Side-chain changes in a minibinder against a Candidatus Uhrbacteria PIN domain-containing protein

Target, a PIN domain-containing protein from Candidatus Uhrbacteria: MEENGKAFVVDASYVLAFLLPDEEREGAKDVFIRFIDHEIDFYSIPLLPFEVVNGLRMAIIRKRHDEQTTGKFLEDFLRLRIPLQEVSMEEVFAVSRAEGITVYDAAYLALARQRNAPLLSFDTHLRKFAVS

Starting design, a helical minibinder of 83 residues: MSEEEFREARERLREYEERLRRLRRIGRESDDPEELRIASNQMIVLMVAIKVEVRELRGTEIGREFRALLEEAKAVFRRYFAQ

The two are predicted to dock like this:
């Protein structure tokens, strides 16, 4: 009896690449298809929704999408209901210092390490820690 | 499940059915690669949303309707978008 799929920590860059057609990345679709087929699950940190919403705001500012279309992407994001998990602030601080990245980026990596789960990210500062 | 929760779920079901019909039509009829690429993305987003409904509404009559819609959406995706 299979109880759970493999858990992945996902950051905002990965979620935005999924939601926004003009940010499509090879492989991201396949990962979400595996979620549909119950092979994997996603988790993230409480910062995720703030970063996703900011990414959507930037898409409006840069005139990549209008407000109506962006509102639909926000609805789609909220309907993903990605579980948000706490991460040790002591670990976030330690990871940030050890890897030379911001505490915001470190929070995703710290959760991935805390849960012994792979990280999904397209962010330049996190990609070297992420799985393909 | 409250009466309001059921009404809201039924409204989402109708919305997803409409989205699926539009995307199926694009998959069947479009010869524009960019339109097809966007529709493929929107199909996966839709299937993920329906999958979440199936999980959240497990054990309910309307959850069974969402599960049926998910299977239909997966068949549409395989037929028109899995290239």
């Amino acid at each position: 009896m299979e109880e759970n799929g493999k858990a992945f920590v996902v950051d905002a860059s990965y979620v935005l690449a999924f939601l926004l057609p003009d940010e499509e990345r090879e492989g991201a679709k396949d990962v979400f298809i595996r979620f549909i087929d119950h092979e994997i699950d996603f988790y993230s940190i409480p910062l995720l929704p703030f970063e996703v919403v900011n990414g959507l705001r930037m898409a409006i500012i840069r005139k990549r999408h209008d407000e109506q279309t962006t509102g639909k992407f926000l609805e789609d994001f909220l309907r993903l209901r990605i579980p948000l998990q706490e991460v040790s602030m002591e670990e976030v601080f330690a990871v940030s210092r050890a890897e030379g990245i911001t505490v915001y980026d470190a929070a995703y990596l710290a959760l991935a390490r805390q849960r012994n789960a792979p990280l999904l990210s397209f962010d330049t500062h996190l990609r070297k820690f992420a799985v393909s | 499940m409250s009466e309001e929760e059921f009404r809201e779920a039924r409204e989402r079901l109708r919305e997803y059915e409409e989205r699926l019909r539009r995307l199926r039509r694009i998959g069947r009829e479009s010869d524009d690669p960019e339109e097809l690429r966007i529709a493929s993305n929107q199909m996966i987003v839709l299937m993920v949303a329906i999958k979440v409904e199936v999980r959240e509404l497990r054990g309910t009559e309307i959850g069974r309707e969402f599960r049926a819609l998910l299977e239909e959406a997966k068949a549409v995706f395989r037929r028109y978008f899995a290239q």

The site was a largely helical surface on which target F18, F32, I33, F35, I36 and L80 formed a hydrophobic patch with a charged rim. Binder helix 2 lay across the patch, presenting I44, V45, M47, V48 and V52. At the rim, binder E15 and R19 in helix 1 formed salt bridges with target R79 and D76, binder R37 in helix 2 with target E24, and binder K74 in helix 3 with target D37.

All structures and binding effects reported here were predicted, not measured. Each variant was built on the best design so far, the incumbent, and compared with it.

Upon K51R, the complex was predicted to form more readily. In helix 2, the lysine had rested against target F35, I36 and H38. Arginine kept those contacts and added hydrogen bonds to target H38 and the F35 backbone, plus a salt bridge with target D41. Its longer reach and branched, hydrogen-donating tip probably suited this polar edge. Binder R55 also gained a hydrogen bond to the target R81 backbone. The change was carried forward.

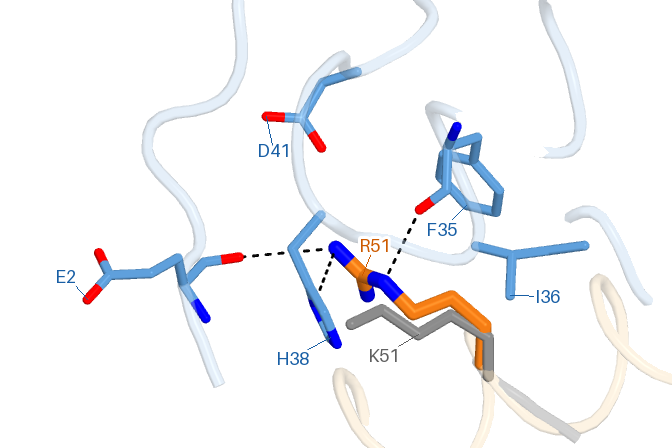
K51R beside target F35, I36, H38 and D41, with the old side chain in gray, the new one in orange and target residues in blue. Dashes in these pictures mark polar contacts in a single prediction; some don't hold up in repeat predictions, and the text doesn't count them.

The change I38Y left predicted binding about the same. The isoleucine in helix 2 had only grazed target P21, whereas tyrosine lay against it. Aromatic rings often pair well with proline, but this loop contact brought no evident benefit, and binder F77 drew away from target I33. The incumbent kept I38.

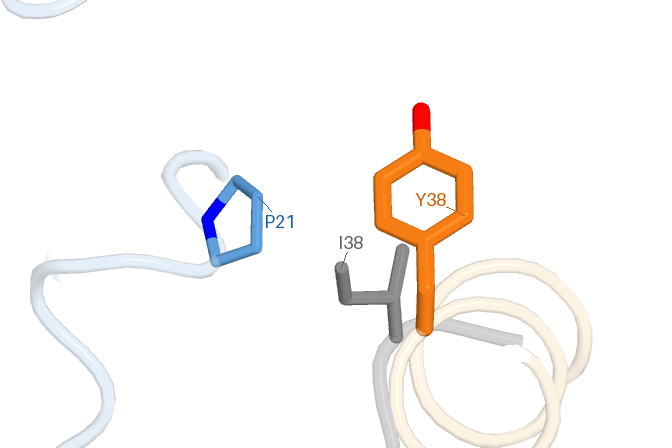
I38Y next to target P21.

The computed effect of Y16F+V48F on binding was strongly detrimental. Binder position 16 still met target R79. At binder position 48, in the middle of the patch, phenylalanine reached target F42 but gave up valine's contacts with target F18 and I36. The ring may have been too bulky for the helix to seat properly, although the two changes were not separated. Neither was kept.

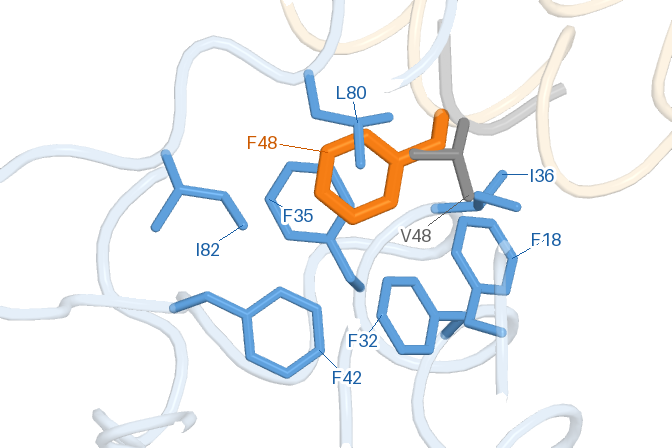
V48F among target F18, F32, F35, I36, F42 and L80.

In the N41H+V48A variant, predicted recognition of the target improved over the incumbent. Histidine preserved asparagine's hydrogen bond to the target F18 backbone, added another to the target L19 backbone and leaned on target P21. Alanine retained only target F35 from valine's broad set of partners, while binder R51 gained a hydrogen bond to the target I40 backbone. Better backbone anchoring, a closer fit of helix 2, or both could have been responsible. The pair joined K51R in the incumbent.

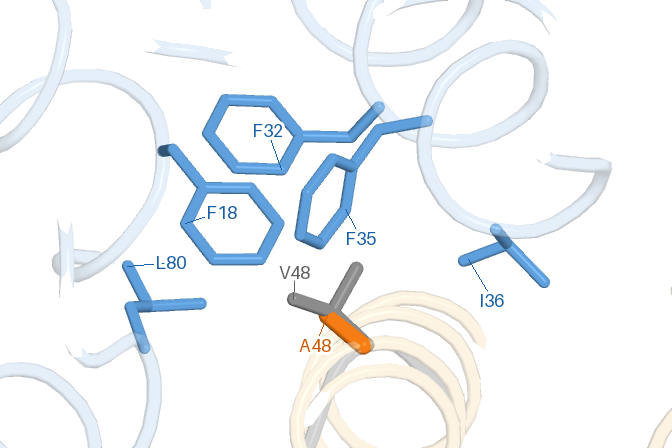
V48A facing target F18, F32, F35, I36 and L80.

With L70D, predicted affinity fell far below that of the incumbent. The leucine in helix 3 had only brushed target I36 and H38, and aspartate made no lasting contact. Binder I44, R51 and R55 each lost an interaction, although R55 found target D41. A charge in place of leucine may have disturbed the packing that supported helix 2. The change was discarded.

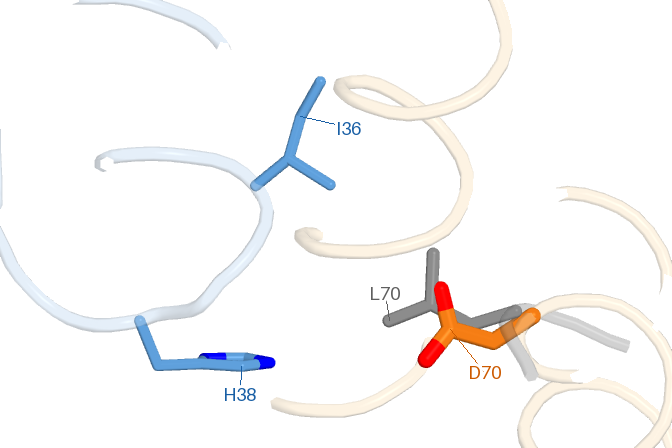
L70D near target I36 and H38.

Upon V45E, the complex was predicted to form much less readily. The valine in helix 2 had sat against target F18 and D76. The variant could not be placed reliably on the target, so its contacts were unknown. A carboxylate between an aromatic ring and an aspartate would plausibly suffer both loss of hydration and charge repulsion. Valine stayed.

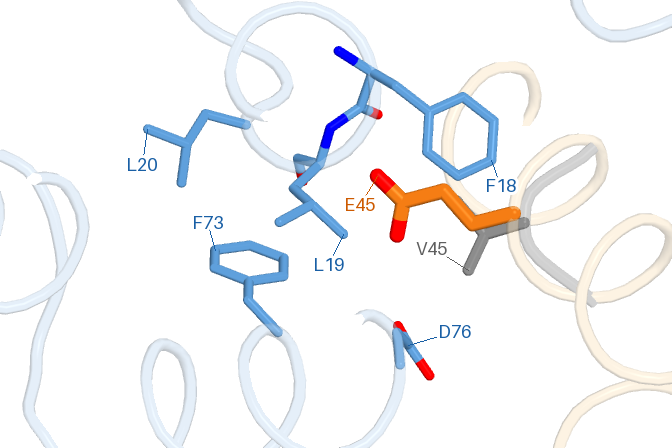
V45E with target F18, L19, L20, F73 and D76.

The change K74R made little difference to modelled binding. From helix 3, arginine maintained lysine's salt bridge with target D37 and added a hydrogen bond to the target I36 backbone. The shared positive charge appeared to matter more than the extra bond, and the incumbent retained lysine.

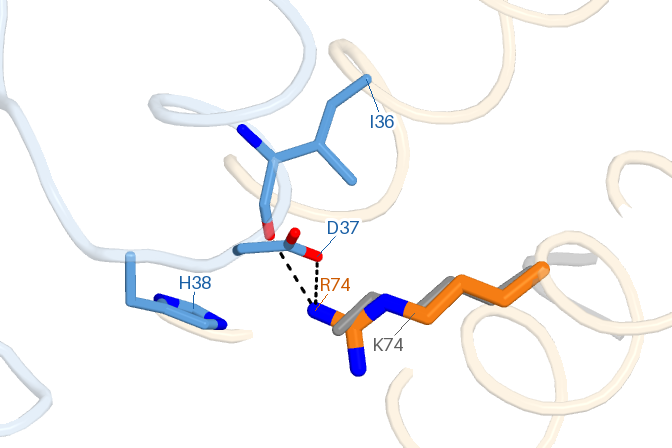
K74R beside target I36, D37 and H38.

The predicted effect of V52L+F77H on binding was severely detrimental. Leucine in helix 2 touched target F35, L80 and R81, just as valine had, and histidine in helix 3 remained at the fringe of target I33. Binder R55 lost its hydrogen bond to the target R81 backbone, but that had also happened without penalty with K74R. The contacts did not explain the decline, and the pair was dropped.

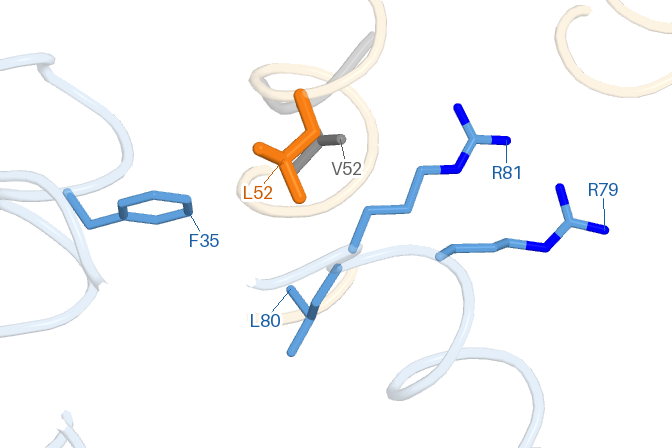
V52L with target F35, R79, L80 and R81.

In the F77L variant, computed recognition roughly equalled that of the incumbent, which was retained. Leucine, like phenylalanine, made only glancing contact with target I33, so an aromatic ring seemed unnecessary here. This did not settle the cause of the preceding decline, because histidine is more polar than either residue.

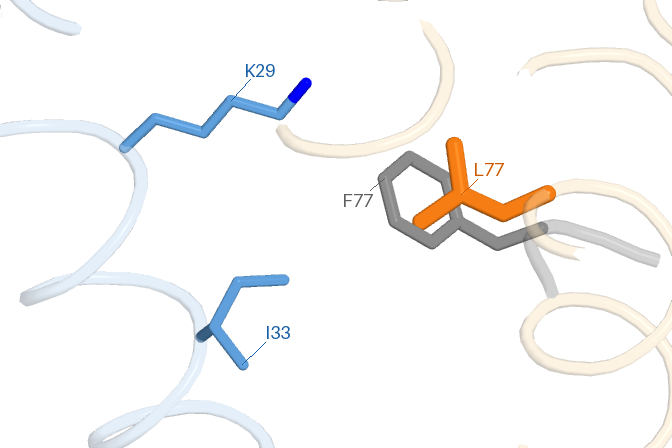
F77L near target K29 and I33.

With E15A+A48V, predicted affinity diminished. Alanine in helix 1 removed the salt bridge with target R79, along with a close approach to the like-charged target E75. Restoring valine recovered contacts with target F18, F32, I36 and L80, while binder R51 lost its hydrogen bond to the target I40 backbone. The missing salt bridge or the added bulk could each have contributed, and the wider hydrophobic contact did not compensate. Neither change was adopted.

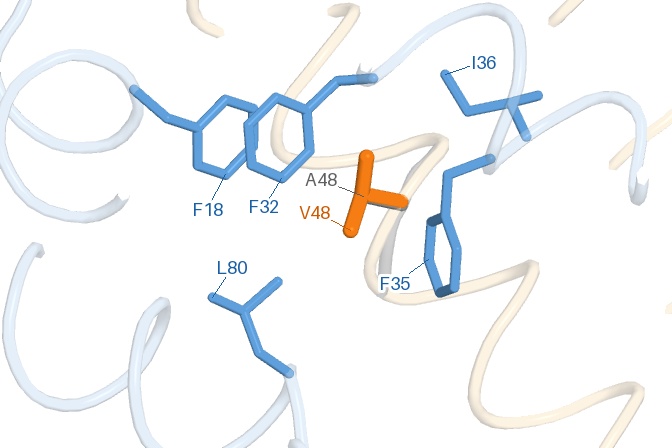
A48V among target F18, F32, F35, I36 and L80.

Upon K74E, the modelled complex formed far less readily. The salt bridge with target D37 disappeared, and glutamate found no stable partner. Along helix 2, binder I44 parted from target I33, binder R51 from the target I40 backbone and binder V52 from target F35. Together with the tolerance of arginine, this suggested that the acidic target D37 favored a positive neighbor and repelled a negative one. Lysine was kept.

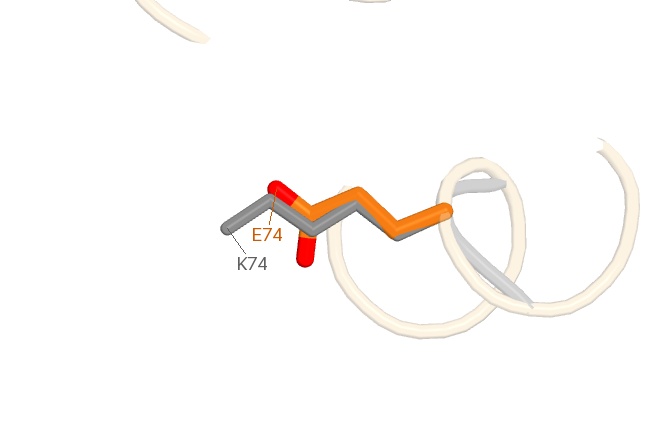
K74E, with the old binder laid onto the new pose and no target residue close enough to be drawn.

The change R58M produced no appreciable shift in predicted binding. In the loop after helix 2, arginine had scarcely reached target E3, whereas methionine settled against it. A contact so near the end of the target chain, away from the hydrophobic patch, probably offered little. The incumbent stood.

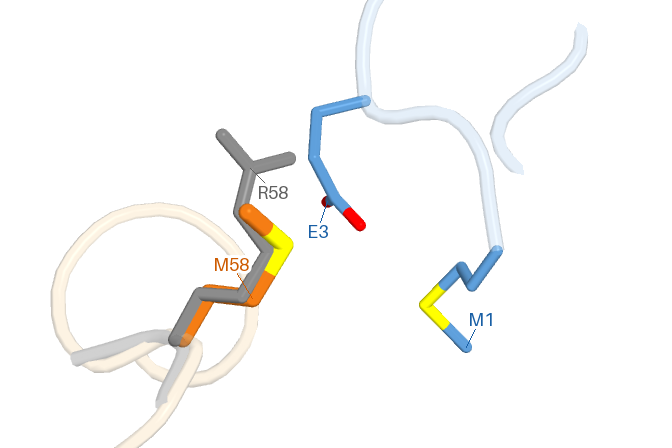
R58M near target M1 and E3.

The effect of A48F+E53D on computed binding was strongly unfavorable. Phenylalanine spread across target F18, F32, F35, F42 and L80, and the shorter aspartate lost glutamate's marginal contact with target R81. Binder R51 and R55 lost their hydrogen bonds to the backbone of target I40 and R81, and binder I44 left target I33. Both variants with phenylalanine at binder position 48 had thus fared badly, consistent with a ring that displaced helix 2, though each carried a second change. The pair was rejected.

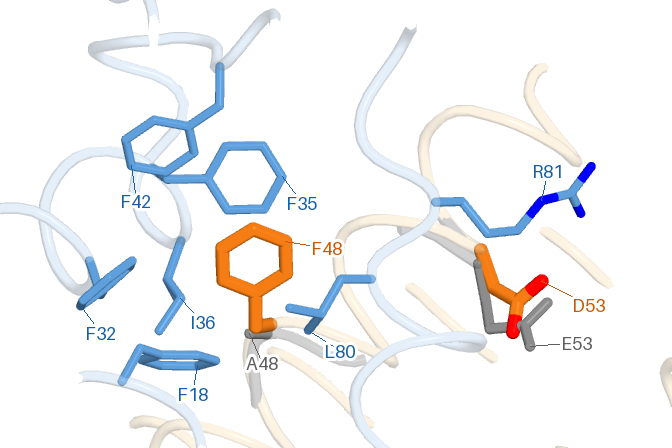
A48F+E53D with target F18, F32, F35, F42, L80 and R81.

In the S40Q variant, predicted recognition was about level with the incumbent. Serine in helix 2 had been barely within reach of target K29, and the longer glutamine formed a hydrogen bond with it. Such bonds between flexible side chains compete with water, which may explain the lack of benefit. Serine remained.

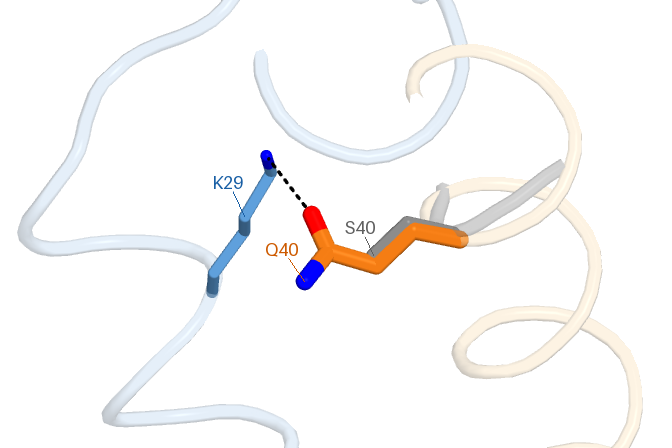
S40Q beside target K29.

With Y16L, predicted affinity was essentially retained. Leucine in helix 1 gave up most of tyrosine's contact with target R79, while binder A49 came up against that arginine, possibly offsetting the loss. The tyrosine appeared dispensable, but the change was not carried forward.

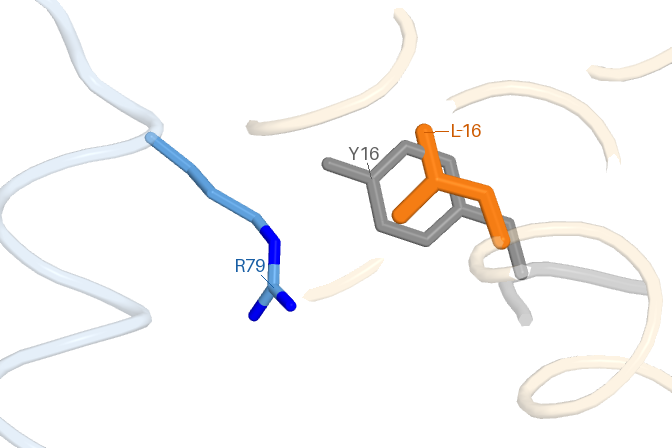
Y16L next to target R79.

Upon R28E+R67A, the complex was predicted to form about as readily. Binder position 28 in helix 1 had no persistent target contact with either charge, and alanine in helix 3 removed only a faint contact with target E3. Binder I44 slipped from target I33 without evident cost. Both arginines seemed peripheral, and the incumbent was unchanged.

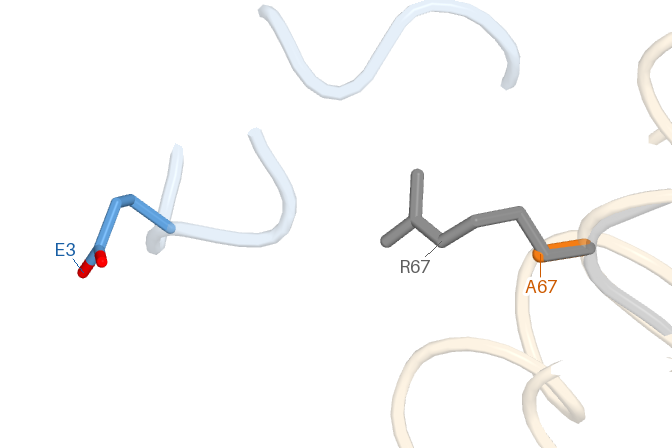
R67A near target E3.

The reversion R51K left computed binding about the same. Lysine still lay along target F35, I36 and H38 and bonded to the F35 backbone. It gained a hydrogen bond to target H38 but lost the links to target D41 and the I40 backbone. Arginine's earlier advantage therefore did not reappear, perhaps because it mattered less once N41H+V48A was present. The incumbent kept arginine.

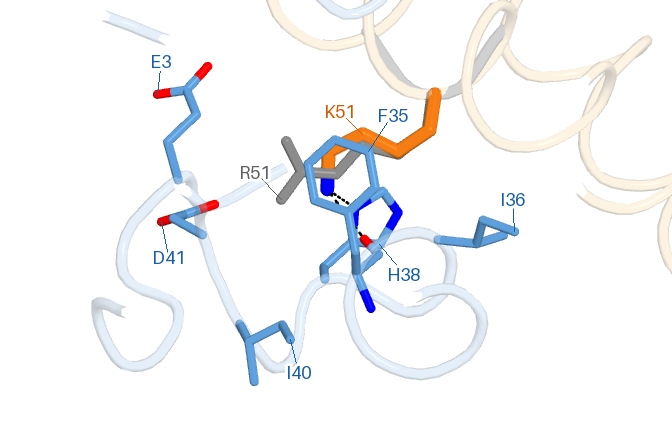
R51K with target F35, I36, H38, I40 and D41.

The predicted effect of A49L on binding was favorable. Alanine in helix 2 had hardly reached target R79, whereas leucine fitted against target D76, R79 and L80. It probably filled spare room beside the target leucine and the aliphatic parts of the charged residues. Binder R12 replaced Y16 against target R79, binder A48 met target F18, and binder R55 switched from the target R81 backbone to target D41. This variant became the incumbent.

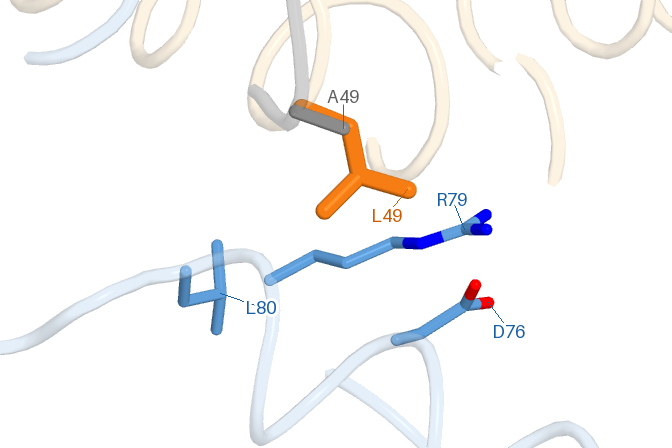
A49L facing target D76, R79 and L80.

In the I44M+R51Q variant, modelled recognition was comparable to that of the incumbent. Methionine kept isoleucine's contacts with target K29 and I33 and extended to target F32 and I36. Glutamine stayed against target I36 and H38 but traded arginine's polar network, including the salt bridge with target D41, for a hydrogen bond to the target I36 backbone. A gain and a loss may have cancelled, or both changes may have been neutral. Neither was kept.

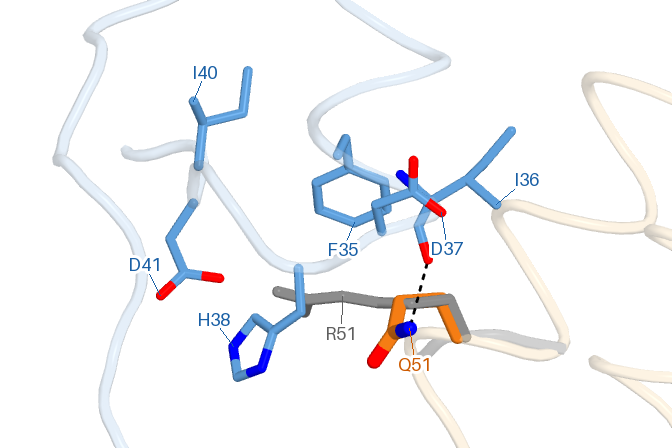
R51Q beside target F35, I36, D37, H38, I40 and D41.

The best design overall carried N41H+V48A+A49L+K51R, all in helix 2. It was predicted to bind far better than the starting design, and its interface was modelled with confidence.

Final design: MSEEEFREARERLREYEERLRRLRRIGRESDDPEELRIASHQMIVLMALIRVEVRELRGTEIGREFRALLEEAKAVFRRYFAQ

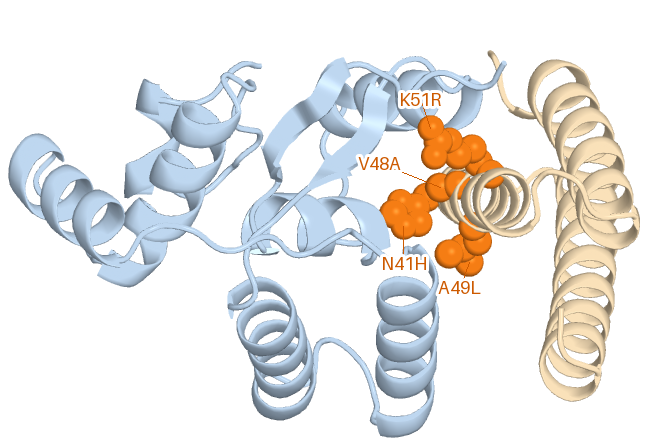
The whole final complex, with the target in pale blue, the binder in pale orange and the side chains that differ from the start as orange spheres.

Taken together, the predictions favored a helix laid across the target's hydrophobic patch, with nonpolar side chains at binder positions 44, 45, 47, 48, 49 and 52 sized to the available room. The preferred arrangement had valine at 45 and 52, alanine at 48, and leucine at 49 reaching toward target R79 and L80. Hydrogen-bond donors flanked this core: binder H41 addressed the backbone of target F18 and L19, and binder R51 addressed target D41 and the backbone of F35 and I40. The gains from A49L and K51R were seen in isolation, although lysine later served about as well, whereas N41H and V48A earned their gain only as a pair.

Around the rim, the predictions favored complementary charge, most clearly lysine or arginine at binder position 74 opposite target D37. The best design also paired binder E15, R19, R37 and R55 with target R79, D76, E24 and D41, respectively. Extra peripheral contacts from binder positions 38, 40 and 58 offered little. The predictions argued against acidic residues at binder positions 45, 70 and 74, against the combination V52L+F77H and, with less certainty because it was never tried alone, against a bulky aromatic ring at binder position 48.